# Tuning a nanobody against a bacterial HIT domain-containing protein

Target sequence: MKDCIFCRIIKGEIPKQFDFESDVLVVFPDINPSADIHLLIVPKQHIEAIESIEKEHARLLFEVYQTVSSLVAKNNLKDNFYRVVVNGGKAQHVPHLHFHLLGGQWKKMV

Starting nanobody: QVQLVESGGGLVQAGGSLRLSCTASGRTDSIKQIAWFRQAPGKERDRVSAIFLKTDSTWYHDSVKGRFTISRDNAKNTVYLQMNSLKPEDTAVYYCAASNDYLSTKPEEYDYWGQGTQVTVSS

Structure prediction before any mutation:
Amino acid sequence: MKDCIFCRIIKGEIPKQFDFESDVLVVFPDINPSADIHLLIVPKQHIEAIESIEKEHARLLFEVYQTVSSLVAKNNLKDNFYRVVVNGGKAQHVPHLHFHLLGGQWKKMV
Amino acid sequence: QVQLVESGGGLVQAGGSLRLSCTASGRTDSIKQIAWFRQAPGKERDRVSAIFLKTDSTWYHDSVKGRFTISRDNAKNTVYLQMNSLKPEDTAVYYCAASNDYLSTKPEEYDYWGQGTQVTVSS
């Protein structure tokens, strides 16, 4: 919450331009991209990890994947390569649930 | 072809409220976003609020957060902008716009536009 980098970005305490924003999520590029396209889709609600998902998050999850679908189209990834990734456990660097959209050529496997 | 018709503009004193309506007709099945823009004299058209039709999620410009609420009535193909606590700086022509793209933000990215409705907020 107070110490969460994503919560601070969402609150505007850390300046960030968003590729997309709604009342429930934001989208912005990863600062260290692992592919030609590397976007983070970040819920505004602080949800710690994938195992913290409950029934009330169903609409949020639907919007996440609708947003992915629109980003795939905008970035011409439908007939190219893309991956949607949620890192868990020790692979999760920021303890705020977020989704990676990776597309095009990969710098490394996730 | 899509037609958008706005209504609900007018003259109101500061602190008052207005409700704008935007009714869509025609071939509306491909529309993914409806937004309200406003244009004050001598200024560019700025997006004020948006509703994303598959999710009903919304977006608000910081200058109107907490004062304006966008909503829709699917049965009537109508989107509303409830404008509360109006200020003189809200004075503008308000336009309804629709896009076939969820991600549109700039005026040139919207496919359909209404004629605009004047909102004037006196002090």
């Amino acid at each position: 919450m107070k110490d969460c980098i994503f919560c601070r970005i969402i609150k505007g305490e850390i300046p960030k331009q968003f590729d997309f924003e709604s009342d429930v999520l934001v989208v912005f590029p990863d600062i260290n991209p692992s592919a030609d396209i590397h976007l983070l889709i970040v819920p505004k609600q602080h949800i710690e990890a994938i195992e913290s998902i409950e029934k009330e998050h169903a609409r949020l999850l639907f919007e996440v994947y609708q947003t992915v679908s629109s980003l795939v189209a905008k970035n011409n990834l439908k007939d190219n390569f893309y991956r949607v990734v949620v890192n868990g456990g020790k692979a999760q660097h920021v303890p705020h649930l977020h989704f990676h959209l990776l597309g095009g050529q990969w710098k490394k496997m996730v | 072809q899509v037609q958008l018709v706005e209504s609900g503009g007018g003259l109101v004193q500061a602190g008052g409220s207005l409700r704008l309506s935007c009714t869509a007709s025609g071939r509306t099945d491909s529309i993914k976003q409806i937004a309200w823009f406003r244009q004050a004299p001598g200024k560019e058209r700025d997006r004020v609020s948006a509703i994303f039709l598959k999710t009903d999620s919304t977006w608000y410009h910081d200058s109107v957060k907490g004062r304006f609420t966008i909503s829709r009535d699917n049965a009537k193909n109508t989107v509303y902008l409830q404008m509360n606590s109006l200020k003189p700086e809200d004075t503008a022509v308000y336009y309804c716009a629709a896009s076939n793209d969820y991600l549109s933000t700039k005026p040139e990215e919207y496919d359909y536009w209404g004629q605009g409705t004047q909102v004037t907020v006196s002090s």

The site on this HIT domain-containing protein has two parts. Target residues Phe18 to Val24 form a short strand with flanking loops, and a target helix presents Arg59, Phe62, Glu63, Gln66, Thr67, Ser70, Leu71 and Lys74. The nanobody meets them with its CDR2 and CDR3 loops. Numbering is sequential along each chain, and residues belong to the nanobody unless marked as the target's.

Nothing here is measured in a lab: every structure and outcome is a computer prediction. Each mutant is made from and compared with the reference, the best design so far.

## 1. K32E/T58K

Lys32 in CDR1 has no steady target contact, while Thr58 in CDR2 hydrogen-bonds to target Asp23 through both backbone and side chain. You need a binder at least as good as the start. Does K32E/T58K clear that bar?

Result: Yes, it is predicted to surpass it, and becomes the reference. Lys58 keeps the backbone bonds, Glu32 grazes target Gln66 and Ser70, and Ser57 gains a hydrogen bond to target Arg59. A positive charge near target Asp23 may help, but neither mutation can be credited alone.

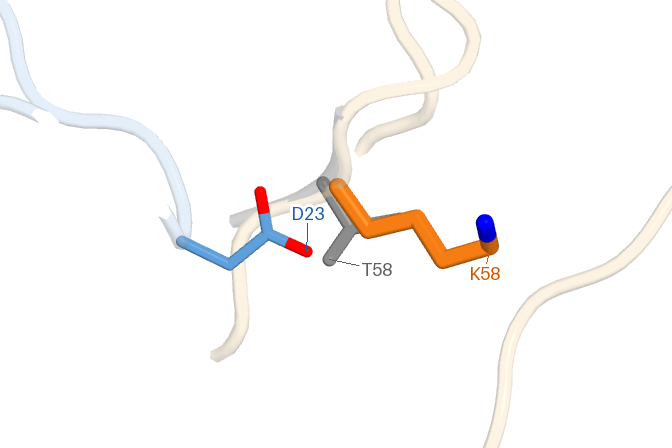
T58K beside target Asp23, with the old side chain gray, the new one orange and target residues blue. Dashes in these pictures mark polar contacts in a single prediction; the text counts only contacts that most of the models share.

## 2. E109D

Glu109 in CDR3 makes no lasting contact with the target. With E109D as the only difference, does binding stay the same?

Result: Yes, predicted binding is about the same, and the reference stands. Aspartate keeps the charge and likewise makes no steady contact.

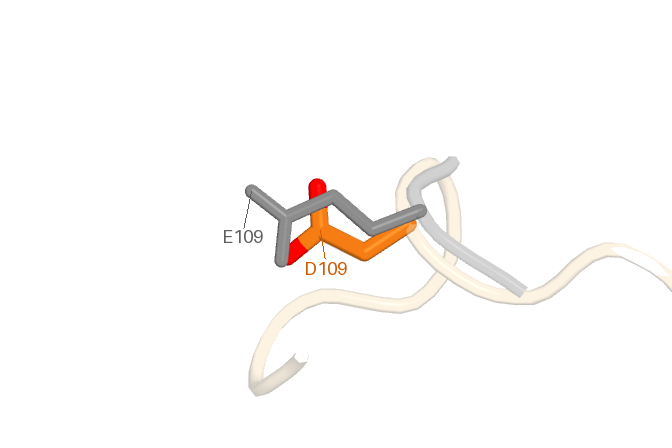
E109D, with no target residue near enough to draw.

## 3. S57K

Ser57 in CDR2 hydrogen-bonds to target Arg59 and Glu63. Following S57K, how does the nanobody compare with the reference?

Result: It is predicted to bind far worse and is dropped. No reliable bound structure emerges. Lysine is probably too long for a space that suits serine.

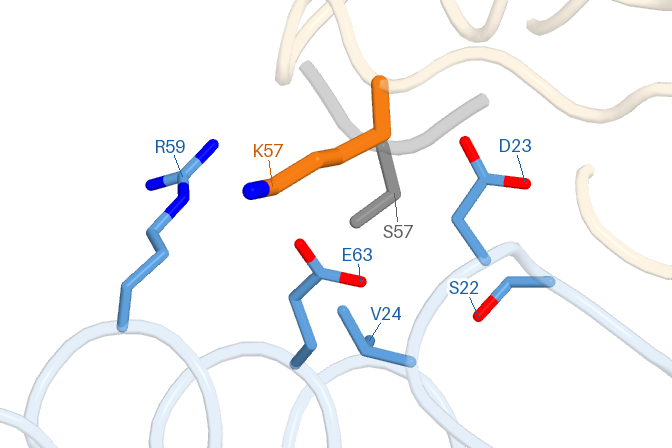
S57K among target Ser22, Asp23, Val24, Arg59 and Glu63.

## 4. F52V/S57N

Phe52 in CDR2 rests against target Phe20 and Ser22, and Ser57 bonds to target Arg59 and Glu63. Does F52V/S57N bind less well than the reference?

Result: Yes, far less well in the prediction, so neither mutation is kept. The nanobody cannot be placed with confidence. Valine may leave a gap and asparagine may crowd its neighbours, but their effects cannot be separated.

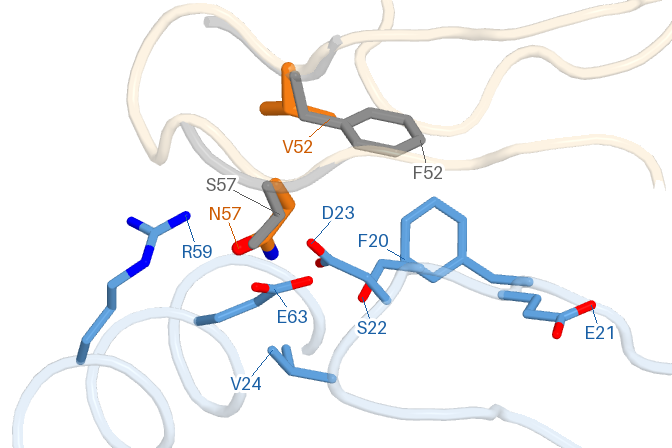
F52V/S57N laid onto the reference pose, near target Phe20, Ser22, Arg59 and Glu63.

## 5. T55Y/L103T

Thr55 in CDR2 lies against target Phe62, Glu63 and Gln66. Leu103 in CDR3 nestles among target Phe20, Ser70, Leu71 and Lys74. True or false: T55Y/L103T costs some binding?

Result: True, predicted binding falls, and the reference stays. Yet Tyr55 makes a backbone hydrogen bond to target Arg59, Thr103 bonds to target Ser70 and Lys74, and Glu109 forms a salt bridge with that lysine. These polar gains may not repay the loss of leucine's hydrophobic bulk, though tyrosine could also be responsible.

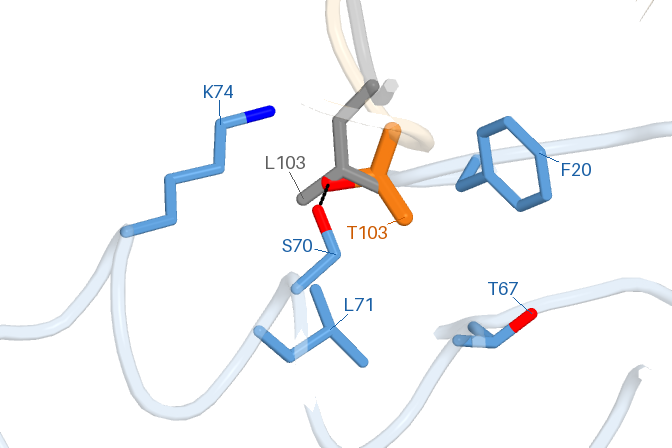
L103T with target Phe20, Thr67, Ser70, Leu71 and Lys74.

## 6. F52L/L103F

Phe52 and Leu103 both touch target Phe20, and this mutant swaps their side chains. Is F52L/L103F at least as good as the reference?

Result: No, it is predicted to fall far short and is set aside. Leu52 keeps target Phe20 but loses target Ser22, while Phe103 retains leucine's partners. Ser57 trades its bond to target Arg59 for one to target Ser22, Lys54 leaves target Gln66, and Lys65 nears the like-charged target Lys44. The swap may shift how the nanobody sits.

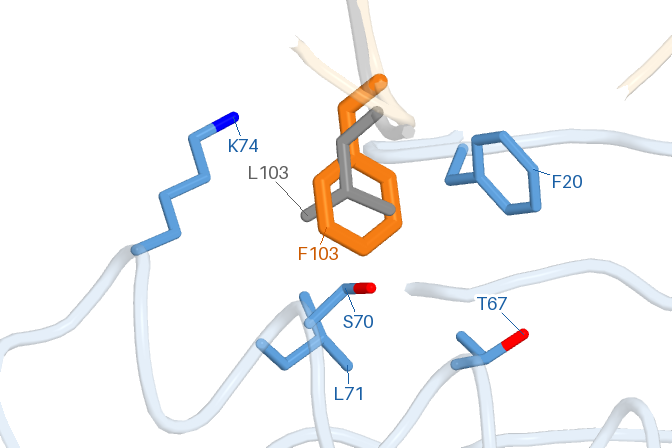
L103F with target Phe20, Thr67, Ser70, Leu71 and Lys74.

## 7. K54W/W59E

In CDR2, Lys54 leans on target Gln66, and Trp59 both lies against and hydrogen-bonds to target Glu21. If K54W/W59E is the only difference, is binding unchanged?

Result: No, computed binding drops sharply, with no dependable complex, and the mutant is discarded. Glu59 would put a negative charge beside target Glu21, which may repel it. The bulk of Trp54 could also contribute.

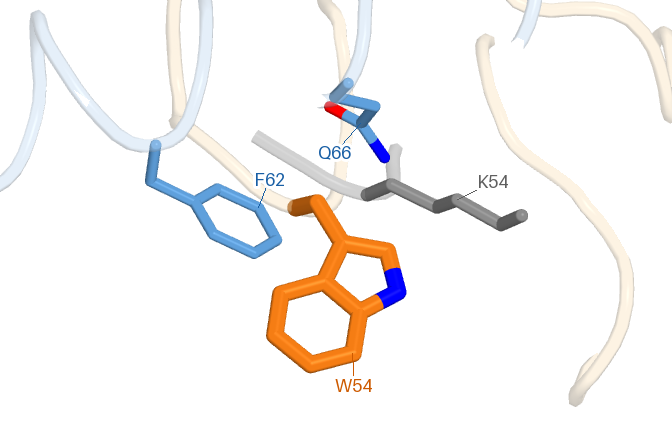
K54W beside target Phe62 and Gln66.

## 8. T55D/W59Y

Thr55 touches target Phe62, Glu63 and Gln66, while Trp59 holds target Glu21. How does T55D/W59Y compare with the reference?

Result: It is expected to bind far worse and is not kept. Its position on the target is uncertain. Asp55 may be repelled by target Glu63, or tyrosine may fail to reproduce tryptophan's fit.

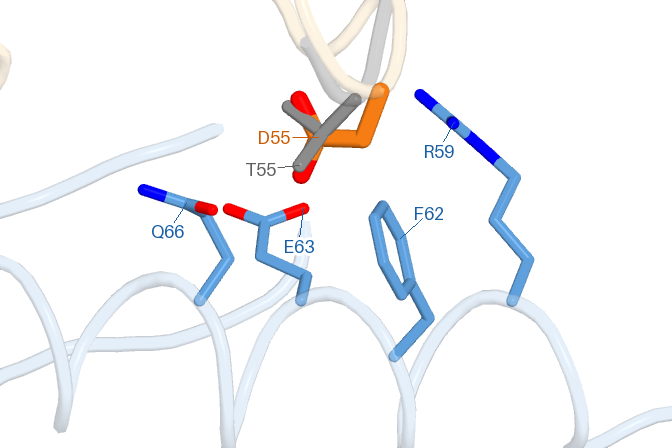
T55D laid onto the reference pose, with target Arg59, Phe62, Glu63 and Gln66.

## 9. L103W

Leu103 sits between Phe20 on the target's strand and Ser70, Leu71 and Lys74 on its helix. Does L103W bind less well than the reference?

Result: Yes, predicted binding is far weaker, so leucine stays. No convincing bound arrangement appears, which suggests that tryptophan's double ring does not fit this space.

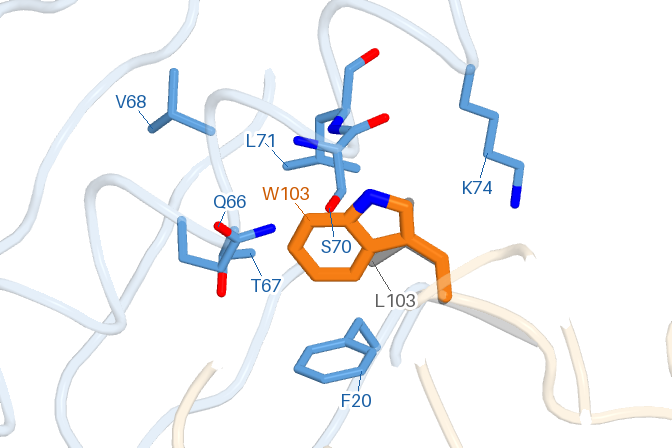
L103W laid onto the reference pose, amid target Phe20, Thr67, Ser70, Leu71 and Lys74.

## 10. K54N/S104A

Lys54 rests on target Gln66, and Ser104 in CDR3 has no regular partner on the target. True or false: K54N/S104A gives up some binding?

Result: False, it gains predicted binding and becomes the reference. Asn54 hydrogen-bonds to target Gln66 and touches target Phe62, while Glu109 forms a salt bridge with target Lys74. The short amide seems well matched to the glutamine, although Ala104, still without steady contact, could help by shaping CDR3.

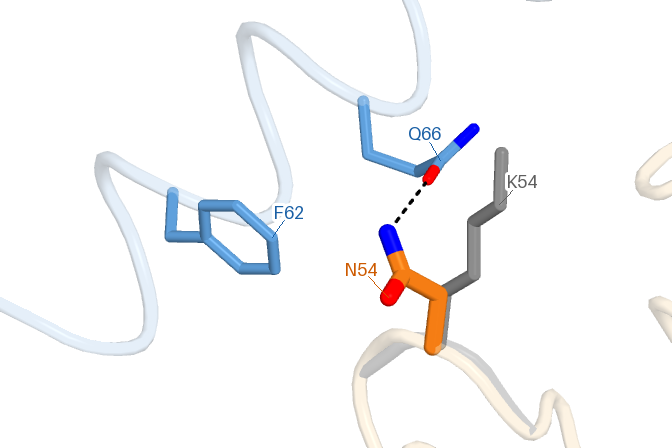
K54N beside target Phe62 and Gln66.

## 11. S57Y

The small Ser57 still bonds to target Arg59 and Glu63. You need a mutant that at least matches the new reference. Does S57Y qualify?

Result: No, it falls far short in the prediction, with no trustworthy placement, and serine stays. Tyrosine also has a hydroxyl, but carries it on a large ring for which there is probably no room.

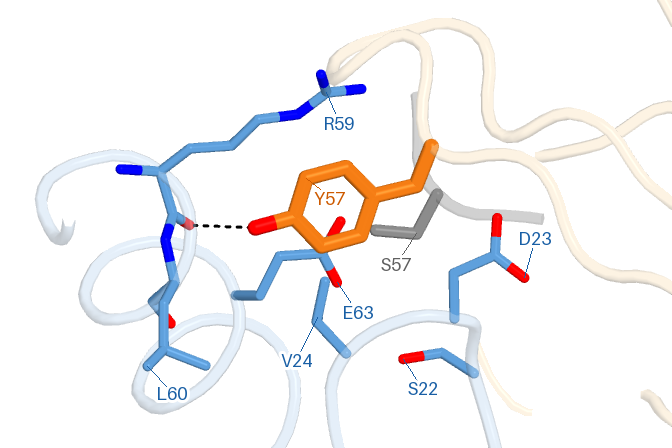
S57Y among target Ser22, Asp23, Val24, Arg59, Leu60 and Glu63.

## 12. L103F

Leu103 contacts target Phe20, Ser70, Leu71 and Lys74. With L103F now the sole difference, does binding remain the same?

Result: No, modelled binding decreases greatly, and the mutation is rejected. Phe103 touches the same residues, but Asn54 and Thr55 lose target Phe62, and Tyr102 loses target Gln66. The larger ring appears to lift other parts of the nanobody off the helix.

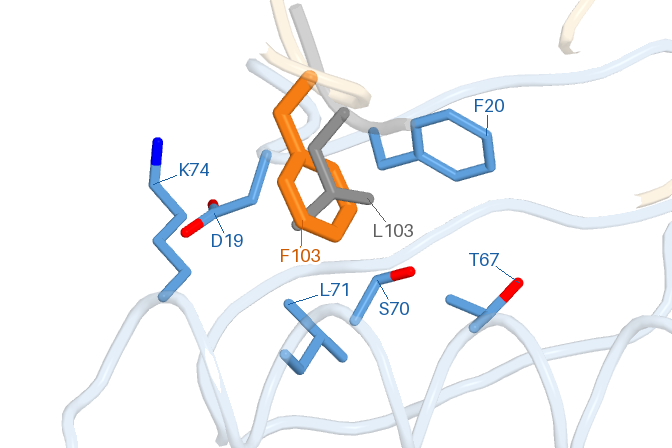
L103F with target Asp19, Phe20, Thr67, Ser70, Leu71 and Lys74.

## 13. T105K

Thr105 in CDR3 makes no consistent contact with the target. Following T105K, how does binding compare with the reference?

Result: It is predicted to be better, and this mutant becomes the reference. Lys105 hydrogen-bonds to the backbone of target Phe18. Its length probably lets it reach a carbonyl oxygen at the edge of the site that threonine cannot.

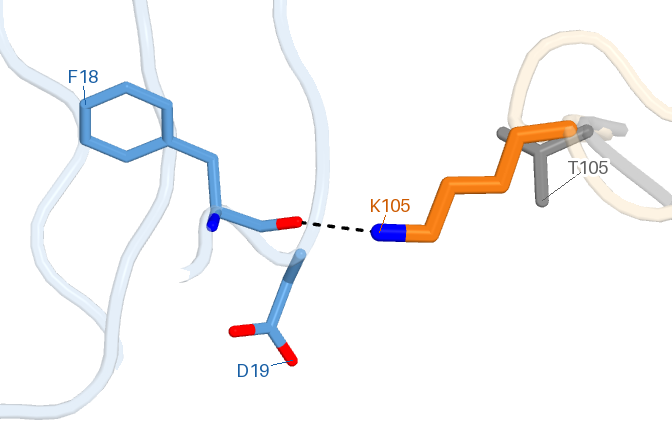
T105K beside target Phe18 and Asp19.

## 14. F52H/Y102F

Phe52 lies against target Phe20 and Ser22, and Tyr102 in CDR3 against target Phe20, Gln66 and Ser70. Does F52H/Y102F bind less well than the reference?

Result: Yes, by a large predicted margin, and it is dropped. His52 loses target Ser22, Trp59 loses its bond to target Glu21, and Glu109 its bridge to target Lys74. Phe102 adds target Glu63 and Thr67, and Thr55 bonds to that glutamate, evidently without compensating. Histidine may be too small and polar, but the missing tyrosine hydroxyl could matter too.

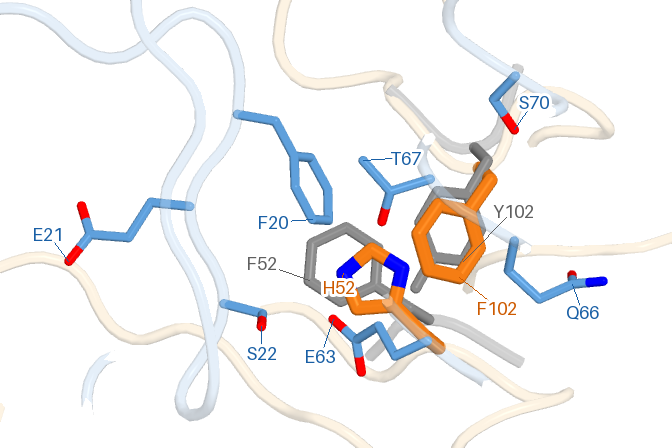
F52H/Y102F with target Phe20, Ser22, Glu63, Gln66, Thr67 and Ser70.

## 15. S57P/L103P

In this reference Ser57 bonds to target Glu63, and Leu103 remains between target Phe20 and the helix. True or false: S57P/L103P costs binding?

Result: True, the predicted loss is large, and neither proline is kept. No reliable complex is found. Proline restricts the backbone and removes its amide hydrogen, so either loop may be distorted as well as losing a contacting side chain.

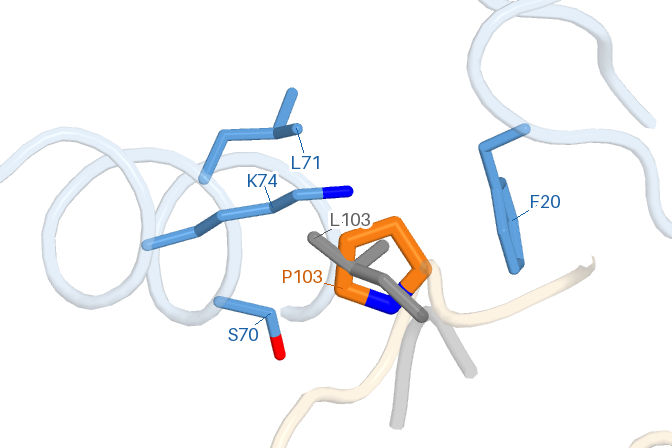
L103P with target Phe20, Ser70, Leu71 and Lys74.

## 16. D101P

Asp101 in CDR3 only brushes target Lys74. If the reference sets the bar, does D101P clear it?

Result: No, it is predicted to fall short, so aspartate stays. Pro101 has no steady target contact, and the salt bridge from Glu109 to target Lys74 disappears. Proline may reshape the loop, and losing a negative charge near that lysine may add to the cost.

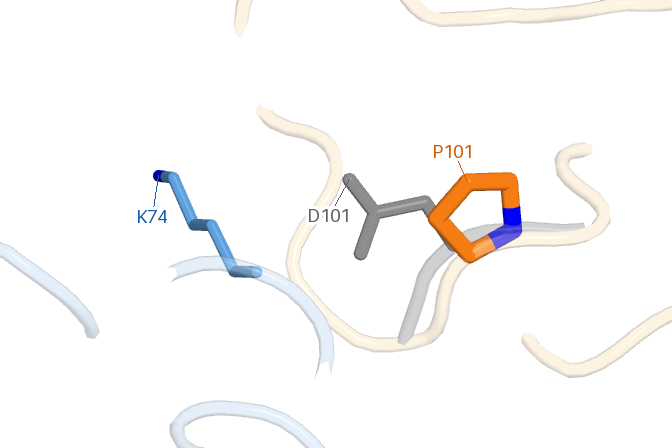
D101P near target Lys74.

## 17. L103R/E109D

Leu103 touches target Phe20, Ser70, Leu71 and Lys74, and Glu109 pairs with the same lysine. Does L103R/E109D leave binding as it is?

Result: No, computed binding falls steeply, and the reference stands. The bound arrangement is unresolved. Arginine probably suits this hydrophobic patch poorly, especially beside a positive lysine. E109D is about neutral in mutant 2, but there it has no salt bridge to disturb.

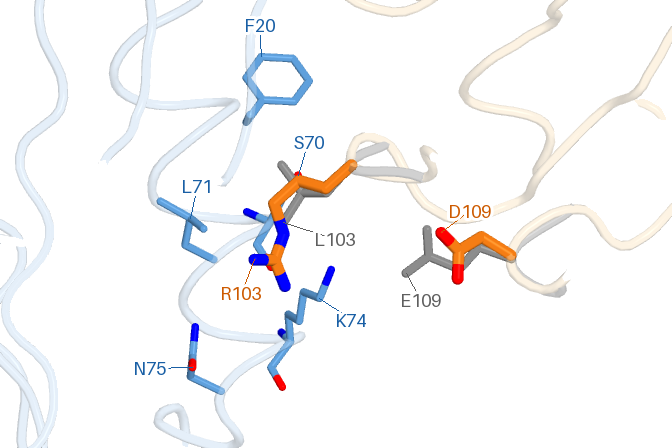
L103R/E109D laid onto the reference pose, with target Phe20, Ser70, Leu71, Lys74 and Asn75.

## 18. K58R

Lys58 holds target Asp23 through backbone hydrogen bonds. Following K58R, how does the nanobody compare with the reference?

Result: It is predicted to bind comparably, and lysine is retained. Arg58 makes the same bonds, and Ser57 regains one to target Arg59. The exchange likely matters little because it preserves both the backbone bonding and the charge.

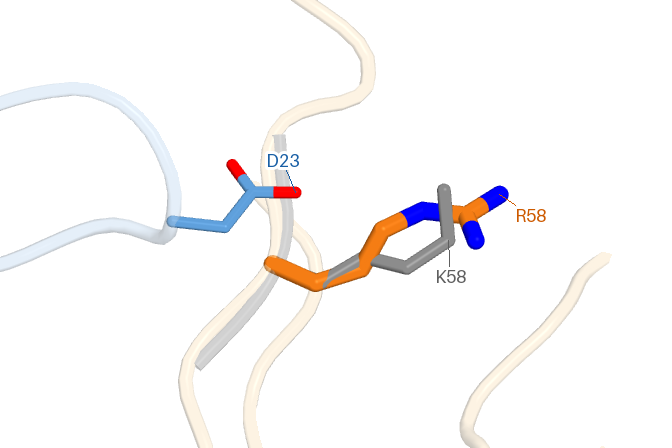
K58R beside target Asp23.

## The final design and what the target wants

The best design is mutant 13, which carries K32E/K54N/T58K/S104A/T105K. It is predicted to bind far better than the start, and its interface is modelled with confidence.

Final nanobody: QVQLVESGGGLVQAGGSLRLSCTASGRTDSIEQIAWFRQAPGKERDRVSAIFLNTDSKWYHDSVKGRFTISRDNAKNTVYLQMNSLKPEDTAVYYCAASNDYLAKKPEEYDYWGQGTQVTVSS

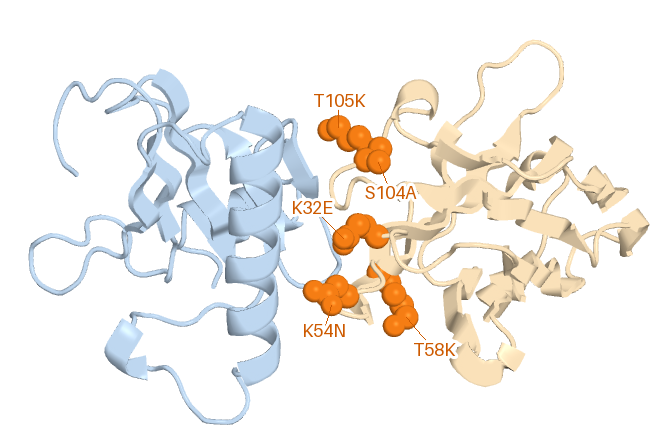
The final complex, with the target pale blue, the nanobody pale orange and side chains that differ from the start as orange spheres.

The predictions favor a closely fitted hydrophobic centre, with Phe52, Tyr102 and Leu103 gathered around target Phe20. Position 103 wants a medium-sized nonpolar side chain, since phenylalanine or tryptophan alone is very costly. Every mutant that replaces Phe52, Thr55, Trp59 or Tyr102 also fares worse, although each carries a second mutation.

In CDR2, they favor a small serine at 57 facing target Glu63, where lysine and tyrosine both do badly. Asn54 and Thr55 lie along the helix at target Phe62 and Gln66, and Trp59 covers target Glu21. Position 58 holds target Asp23 through its backbone and accepts lysine or arginine.

At the rim, they favor polar side chains with reach: Lys105 to the backbone of target Phe18, and probably Glu109 to target Lys74. They argue against extra bulk at 57 or 103 and proline at 101, and, less certainly, against a charge at 103 or acidic residues facing target Glu21 and Glu63.